Side-chain changes in a minibinder against Psb28

The target is the photosystem II reaction center Psb28 protein from Cyanobacteriota.

Target sequence: MTARIQLAIGIDEEASDVKITRSKDGDTSVAVFFFESPNCMTGPNAATNEILGMYMIDEEGEIITRNVNAKFINGKSAGIEAIHKINGQYEWERFLRFMNRYAEANGMSLNKA

Starting binder sequence: DWELVALYLSERRREALERAYGDRGYERTERDADGRVVYRVRVDRDITLRATAPSRDILLRVSDAILSQ

Folding the sequences together gives this model.
């Protein structure tokens, strides 16, 4: 199964960028996904699709966040932002496996600091 | 403090950054009244973004300014 992300059930999305941030004082990592023109908002069923969260789906199952919001840049609607908090080493390793599969499937490049 | 530890870019977003920063990169260090570094951001010519800031909100805002090219 190809790794994919859905904001509305059944509709695959292509992230524009994903930022992985970490607190230097703690072990909290937060992934911030940006979708500039989500398929669920621009496709034929845009008016009827409900965004229920962000579903990160691969062969190991689903990782889910409900922290999904409209993003505005310079006062204009710019897309959808989703925030996924990652707690501890087990969640981090699981997330990285998903993220690397997703990046490969969607042609995203990784810029690791 | 917060740091950006990884950045995944769509091909379209990477191409935009290469047009903006590929020739010479970009670097900025912001300091407070005591001369202490508040945030630091660097984009090298291979479009590797490094950023640190005192809060995640500042870190994201600085990173978004770079990525909105």
């Amino acid at each position: 199964m190809t790794a994919r992300i859905q904001l509305a059930i059944g509709i695959d999305e292509e992230a524009s960028d994903v930022k992985i941030t970490r607190s230097k004082d703690g072990d909290t990592s937060v992934a911030v996904f940006f979708f500039e023109s989500p398929n669920c908002m621009t496709g034929p069923n845009a008016a009827t699709n409900e965004i229920l969260g962000m579903y990160m789906i691969d062969e190991e199952g689903e990782i889910i966040t409900r922290n999904v919001n409209a993003k505005f840049i310079n006062g204009k609607s710019a897309g959808i932002e989703a925030i996924h908090k990652i707690n501890g080493q087990y969640e981090w390793e699981r997330f990285l496996r998903f993220m690397n599969r997703y990046a490969e499937a969607n042609g995203m490049s990784l810029n690791k600091a | 403090d917060w740091e950006l530890v990884a950045l995944y870019l769509s091909e379209r977003r990477r191409e935009a950054l290469e047009r903006a920063y590929g020739d010479r990169g970009y670097e900025r260090t912001e300091r407070d009244a005591d001369g202490r570094v508040v945030y630091r951001v660097r984009v090298d010519r291979d479009i590797t973004l490094r950023a640190t800031a005192p809060s995640r909100d500042i870190l994201l805002r600085v990173s978004d300014a770079i990525l909105s090219q």

All structures and binding effects described here are computed rather than measured.

Step 1. The variant with threonine in place of binder Trp2 and glutamate in place of Asp64 is predicted to lose much of its affinity. Originally, Trp2 lies against target Thr21, Arg22, Ser23 and Val30, while Asp64 forms salt bridges with target Lys19 and Lys71. The variant cannot be placed reliably, and either change could be responsible. The starting design remains the current lead.

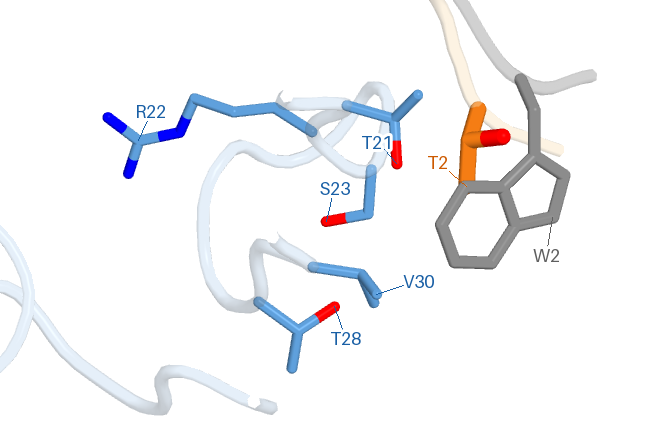
Threonine (orange) in place of binder Trp2 (gray), with target Thr21, Arg22, Ser23, Thr28 and Val30 (blue). Here and below, any dashes link polar atoms that lie close in one sampled model; some don't hold up in repeat predictions, and the text doesn't count them.

Step 2. When glutamine is introduced in place of both binder Glu3 and Arg13, predicted binding is greatly weakened. No dependable complex emerges. Neutral glutamine cannot reproduce the salt bridges from Arg13 to target Asp17 and Glu36, although replacing Glu3, beside target Lys24, may also contribute.

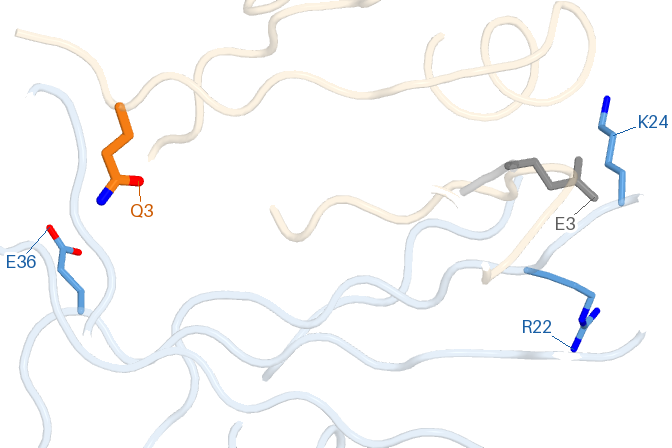
Glutamine in place of binder Glu3, overlaid on the earlier pose, with target Arg22, Lys24 and Glu36.

Step 3. With tyrosine in place of Glu3 and serine in place of Tyr8, the binder is expected to bind far less avidly. Tyr8 occupies a hydrophobic pocket formed by target Val18, Ile20, Met99, Ala103, Met108 and Leu110. Serine probably leaves it unfilled, but the variant's pose is uncertain and the two changes are not separated.

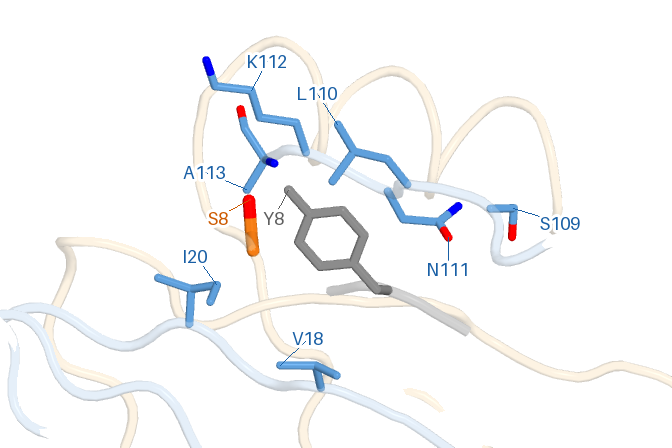
Serine in place of binder Tyr8, overlaid on the earlier pose, with target Val18, Ile20 and Leu110.

Step 4. On this prediction, isoleucine in place of binder Leu9 and glutamine in place of Arg50 would make binding much weaker. Position 9 keeps its backbone hydrogen bond with target Ser109, while Gln50 only grazes target Ala113, against which Arg50 rests. This small difference does not explain so large a loss.

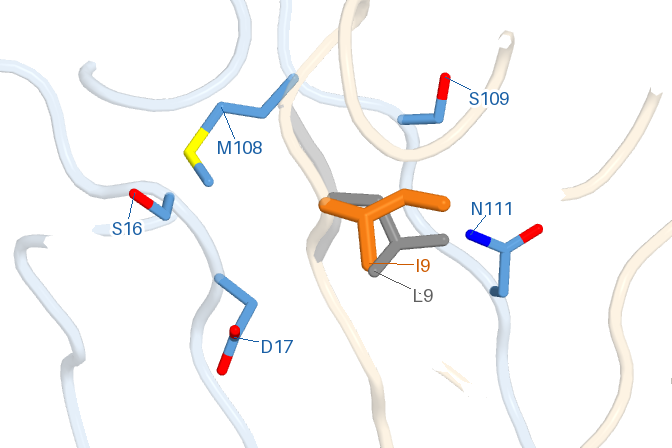
Isoleucine in place of binder Leu9, with target Met108, Ser109 and Asn111.

Step 5. With alanine in place of binder Leu67, the modeled interaction loses considerable strength against the current lead. Leucine covers target Asp17 and Lys19, and the variant has no well-defined binding mode. A methyl group may be too small to preserve that packing.

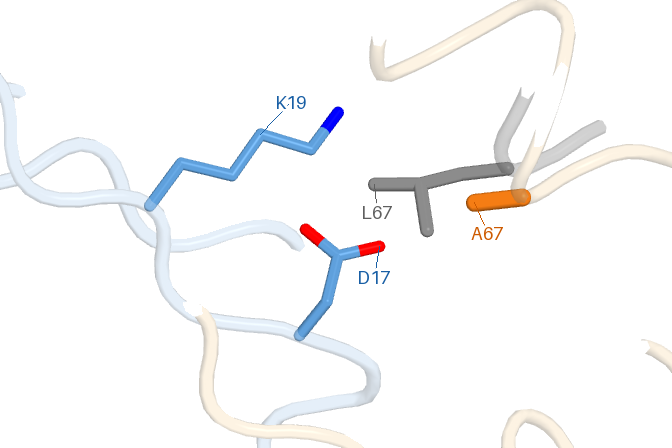
Alanine in place of binder Leu67, with target Asp17 and Lys19.

Step 6. The variant with leucine in place of binder Arg50 and valine in place of Thr52 is predicted to lose affinity sharply. Arg50 contacts target Ala113, and Thr52 only brushes target Lys24. These sparse contacts offer little explanation, and the variant's placement is unresolved.

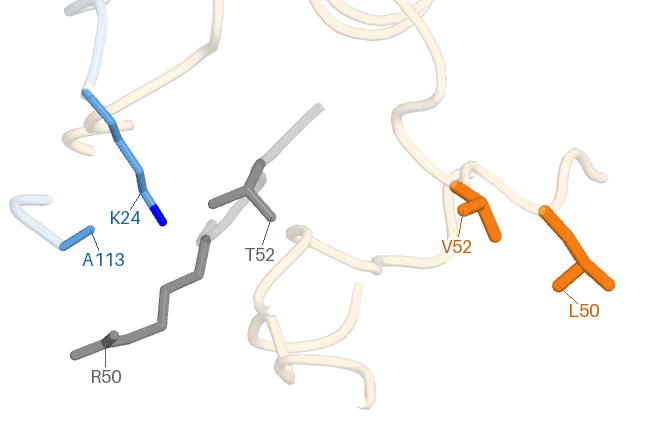
Leucine and valine in place of binder Arg50 and Thr52, overlaid on the earlier pose, with target Lys24 and Ala113.

Step 7. When phenylalanine is introduced in place of binder Tyr8, computed binding is essentially unchanged. The ring stays in its pocket but gives up contact with target Ile20 and a hydrogen bond to target Asn100, while binder Val5 gains contact with target Arg22. The hydroxyl thus appears dispensable. The current lead keeps tyrosine.

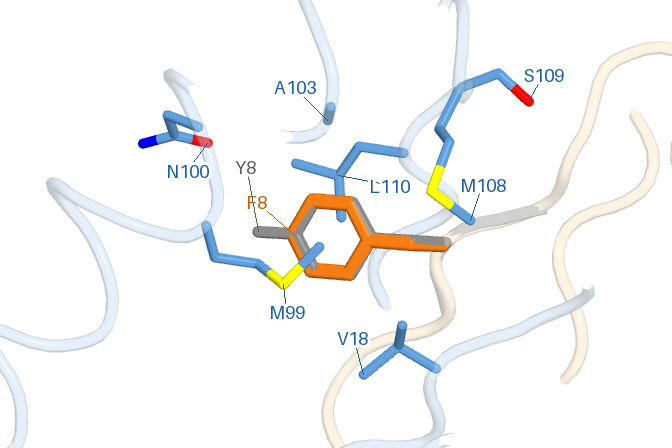
Phenylalanine in place of binder Tyr8, with target Val18, Met99, Asn100, Ala103, Met108 and Leu110.

Step 8. With serine in place of Glu3 and glutamate in place of Leu49, the binder is expected to bind much less avidly. Glu3 pairs with target Arg22 through the backbone and touches target Lys24, whereas Leu49 scarcely reaches target Ala113. A charge at position 49 might disturb the binder's fold, but there is no reliable pose to judge from.

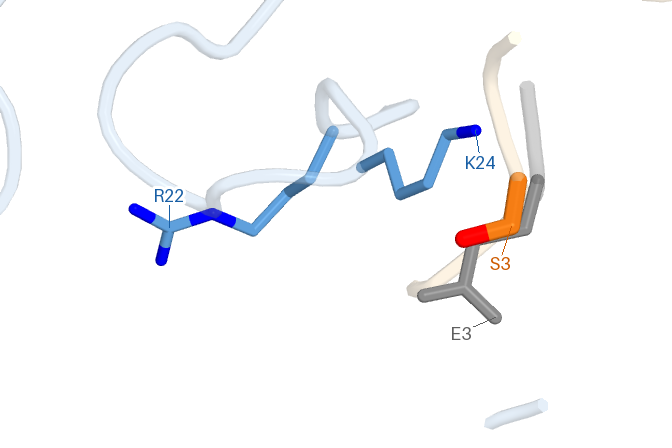
Serine in place of binder Glu3, with target Arg22 and Lys24.

Step 9. On this prediction, phenylalanine in place of binder Leu60 would make binding far weaker. Leucine meets target Val32. The ring additionally reaches target Lys19 and Thr21, and binder Val5 also gains contact with that threonine. Despite these additions, the bulkier side chain may fit poorly between the binder's second helix and the target's sheet.

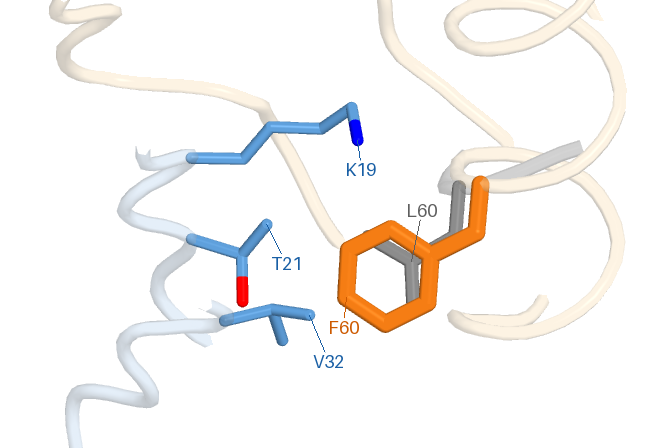
Phenylalanine in place of binder Leu60, with target Lys19, Thr21 and Val32.

Step 10. With leucine in place of binder Ile47, the modeled interaction gains strength, and this variant becomes the current lead. A backbone hydrogen bond from position 47 to target Asn111 gives way to a marginal contact, while binder Val5 now meets target Arg22. The contacts do not clearly account for the gain.

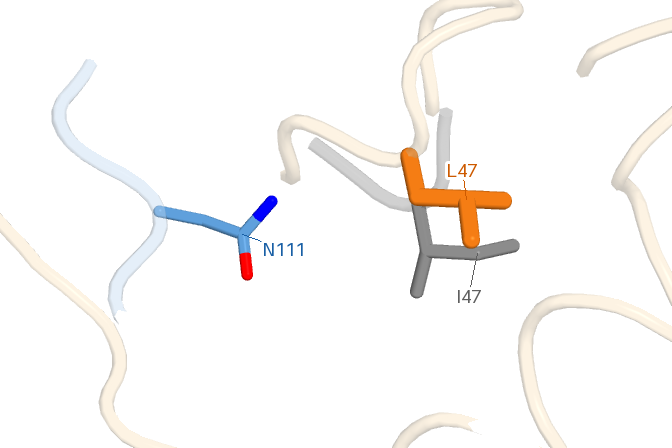
Leucine in place of binder Ile47, with target Asn111.

Step 11. The variant with histidine in place of binder Tyr8 and lysine in place of Arg56 is predicted to suffer a large loss of affinity. It cannot be positioned with confidence. The more polar histidine ring may suit the hydrophobic pocket poorly, though lysine could also disrupt the packing of position 56 against target Thr21 and Val30.

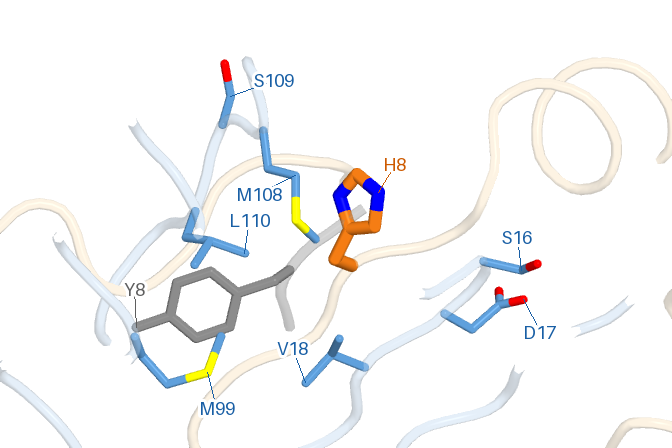
Histidine in place of binder Tyr8, with target Val18, Met99, Met108 and Leu110.

Step 12. When tyrosine is introduced in place of binder Trp2 and glutamate in place of Ala6, predicted binding improves, and both are carried forward. Tyr2 retains contact only with target Ser23, while Glu6 keeps target Ile20 and reaches Leu110. Elsewhere, binder Leu7 and Leu49 engage target Asn111, binder Arg56 hydrogen-bonds to target Thr21, and binder Asp1 loses its packing against target Lys24. Neither change can be credited alone.

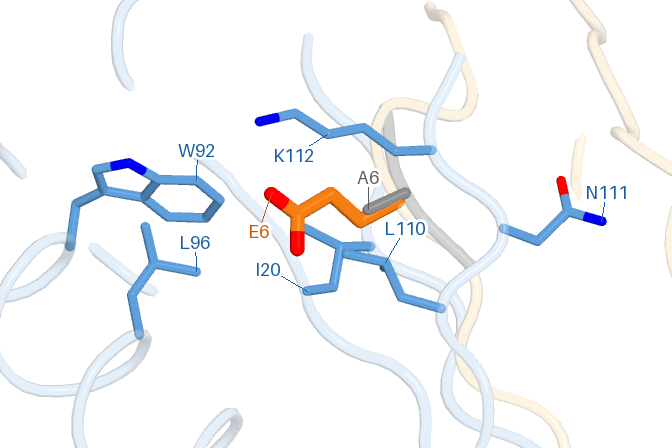
Glutamate in place of binder Ala6, with target Ile20, Leu96, Leu110 and Lys112.

Step 13. With alanine in place of Glu6 and arginine in place of Asp64, the binder is expected to bind far less avidly. No trustworthy pose results. Alanine presumably falls short of target Leu110, and arginine puts a positive charge where aspartate pairs with target Lys19 and Lys71, so both may contribute.

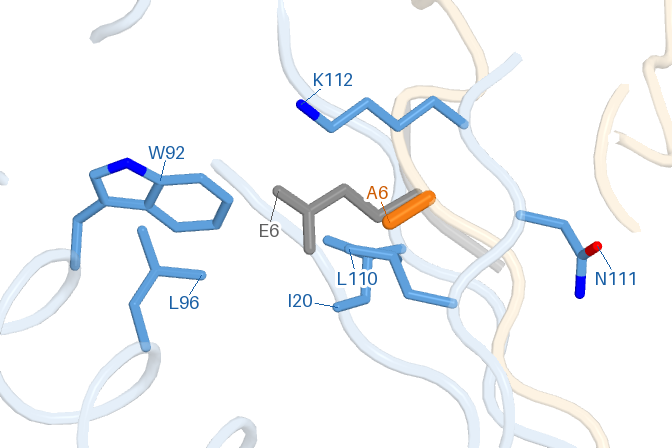
Alanine in place of binder Glu6, with target Ile20, Leu96, Leu110 and Lys112.

Step 14. On this prediction, arginine in place of binder Glu6 and glycine in place of Leu47 would make binding stronger, and both enter the current lead. Arg6 lies along target Ile20, Leu110 and now Leu96, despite the like charge of target Lys112 nearby. Gly47 keeps the backbone hydrogen bond to target Asn111 that Leu47 makes by this stage, and binder Leu9 gains contact with that asparagine. Reach may matter more than charge at position 6, although glycine's contribution is not separated.

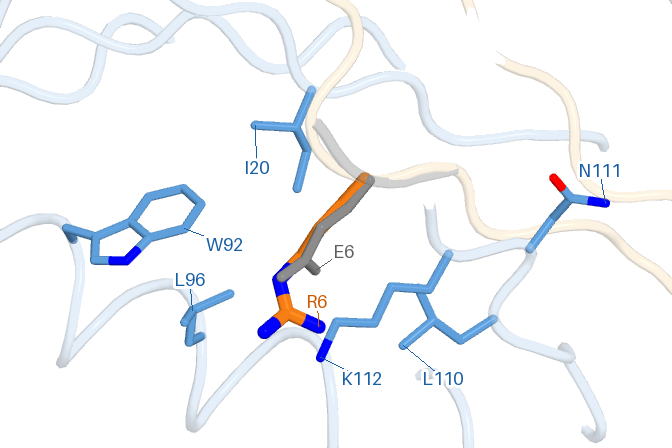
Arginine in place of binder Glu6, with target Ile20, Leu96, Leu110 and Lys112.

Step 15. With alanine in place of binder Gly25 and arginine in place of Asp64, the modeled interaction loses strength against the current lead. Neither residue at position 25 contacts the target consistently. Arg64 gains a salt bridge with target Glu81 but forfeits those with target Lys19 and Lys71 and sits near the latter's positive charge. This exchange is a plausible cause, though an effect on the binder's loop at position 25 is not excluded.

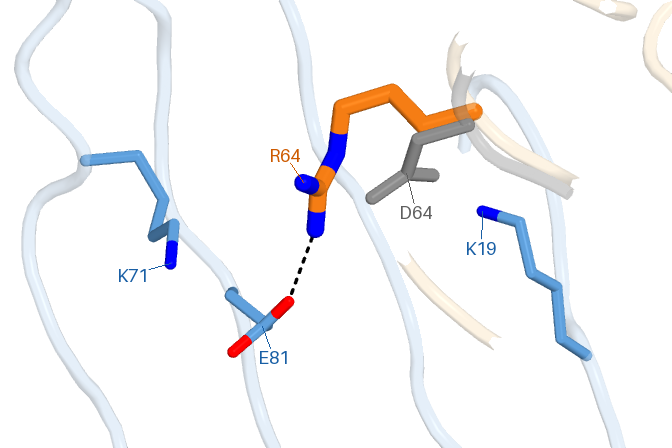
Arginine in place of binder Asp64, with target Lys19, Lys71 and Glu81.

Step 16. The variant with isoleucine in place of binder Leu67 is predicted to keep about the affinity of the current lead. Leu67 now only skims target Asp17 and Lys19. Isoleucine settles against the aspartate, but binder Val5 and Leu9 lose contact with target Arg22 and Asn111, respectively, perhaps offsetting this. Leucine is retained.

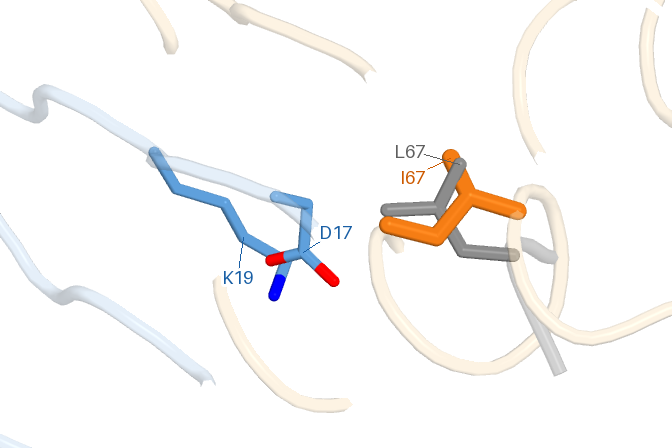
Isoleucine in place of binder Leu67, with target Asp17 and Lys19.

Step 17. When phenylalanine is introduced in place of binder Leu9, computed binding is greatly weakened. The ring adds packing against target Ser109, and binder Val5, Arg6 and Arg13 gain contacts. However, binder Ser10 loses a hydrogen bond to target Ser16, and binder Val5 and Leu7 no longer rest against target Arg22 and Asn111, respectively. The larger ring may shift the strand unfavorably.

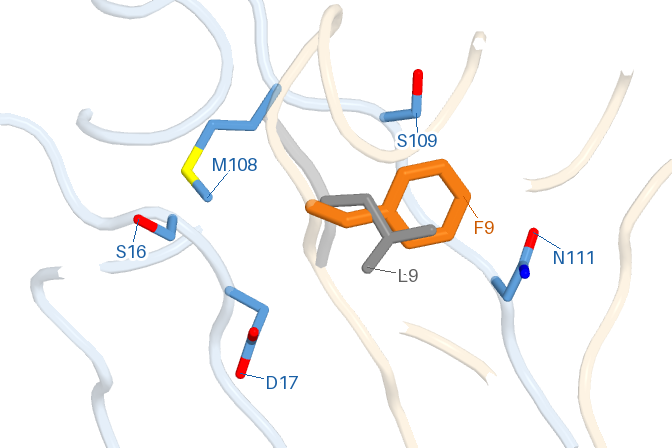
Phenylalanine in place of binder Leu9, with target Ser16, Ser109 and Asn111.

The best design is that of step 14, which carries Tyr2, Arg6 and Gly47 and is predicted to bind far more strongly than the starting binder.

Final binder sequence: DYELVRLYLSERRREALERAYGDRGYERTERDADGRVVYRVRVDRDGTLRATAPSRDILLRVSDAILSQ

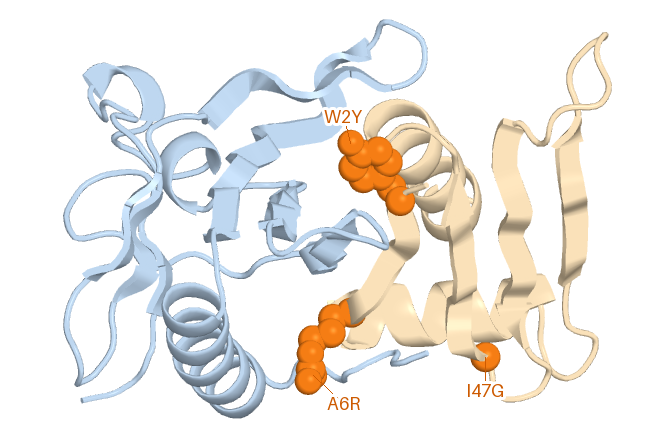
The final complex, with the target pale blue, the binder pale orange and side chains that differ from the start as orange spheres.

The predictions favor a binder whose first strand and flanking residues pair through the backbone with two target segments, Ser16 to Lys24 and Ser109 to Asn111. On that strand, they favor tyrosine or phenylalanine at position 8 for the hydrophobic pocket, and leucine over phenylalanine at position 9. Paired changes suggest a long side chain at position 6 to reach target Leu110 and Leu96, while position 47 appears to need only its backbone.

On the binder's helices, the predictions favor a positive residue at position 13 facing target Asp17 and Glu36, aspartate at 64 facing target Lys19 and Lys71, leucine at 60, and leucine or isoleucine at 67. Single changes argue against phenylalanine at 9 or 60 and alanine at 67. Paired changes argue, less directly, against serine or histidine at 8, arginine at 64, and replacing binder Glu3 or Arg50.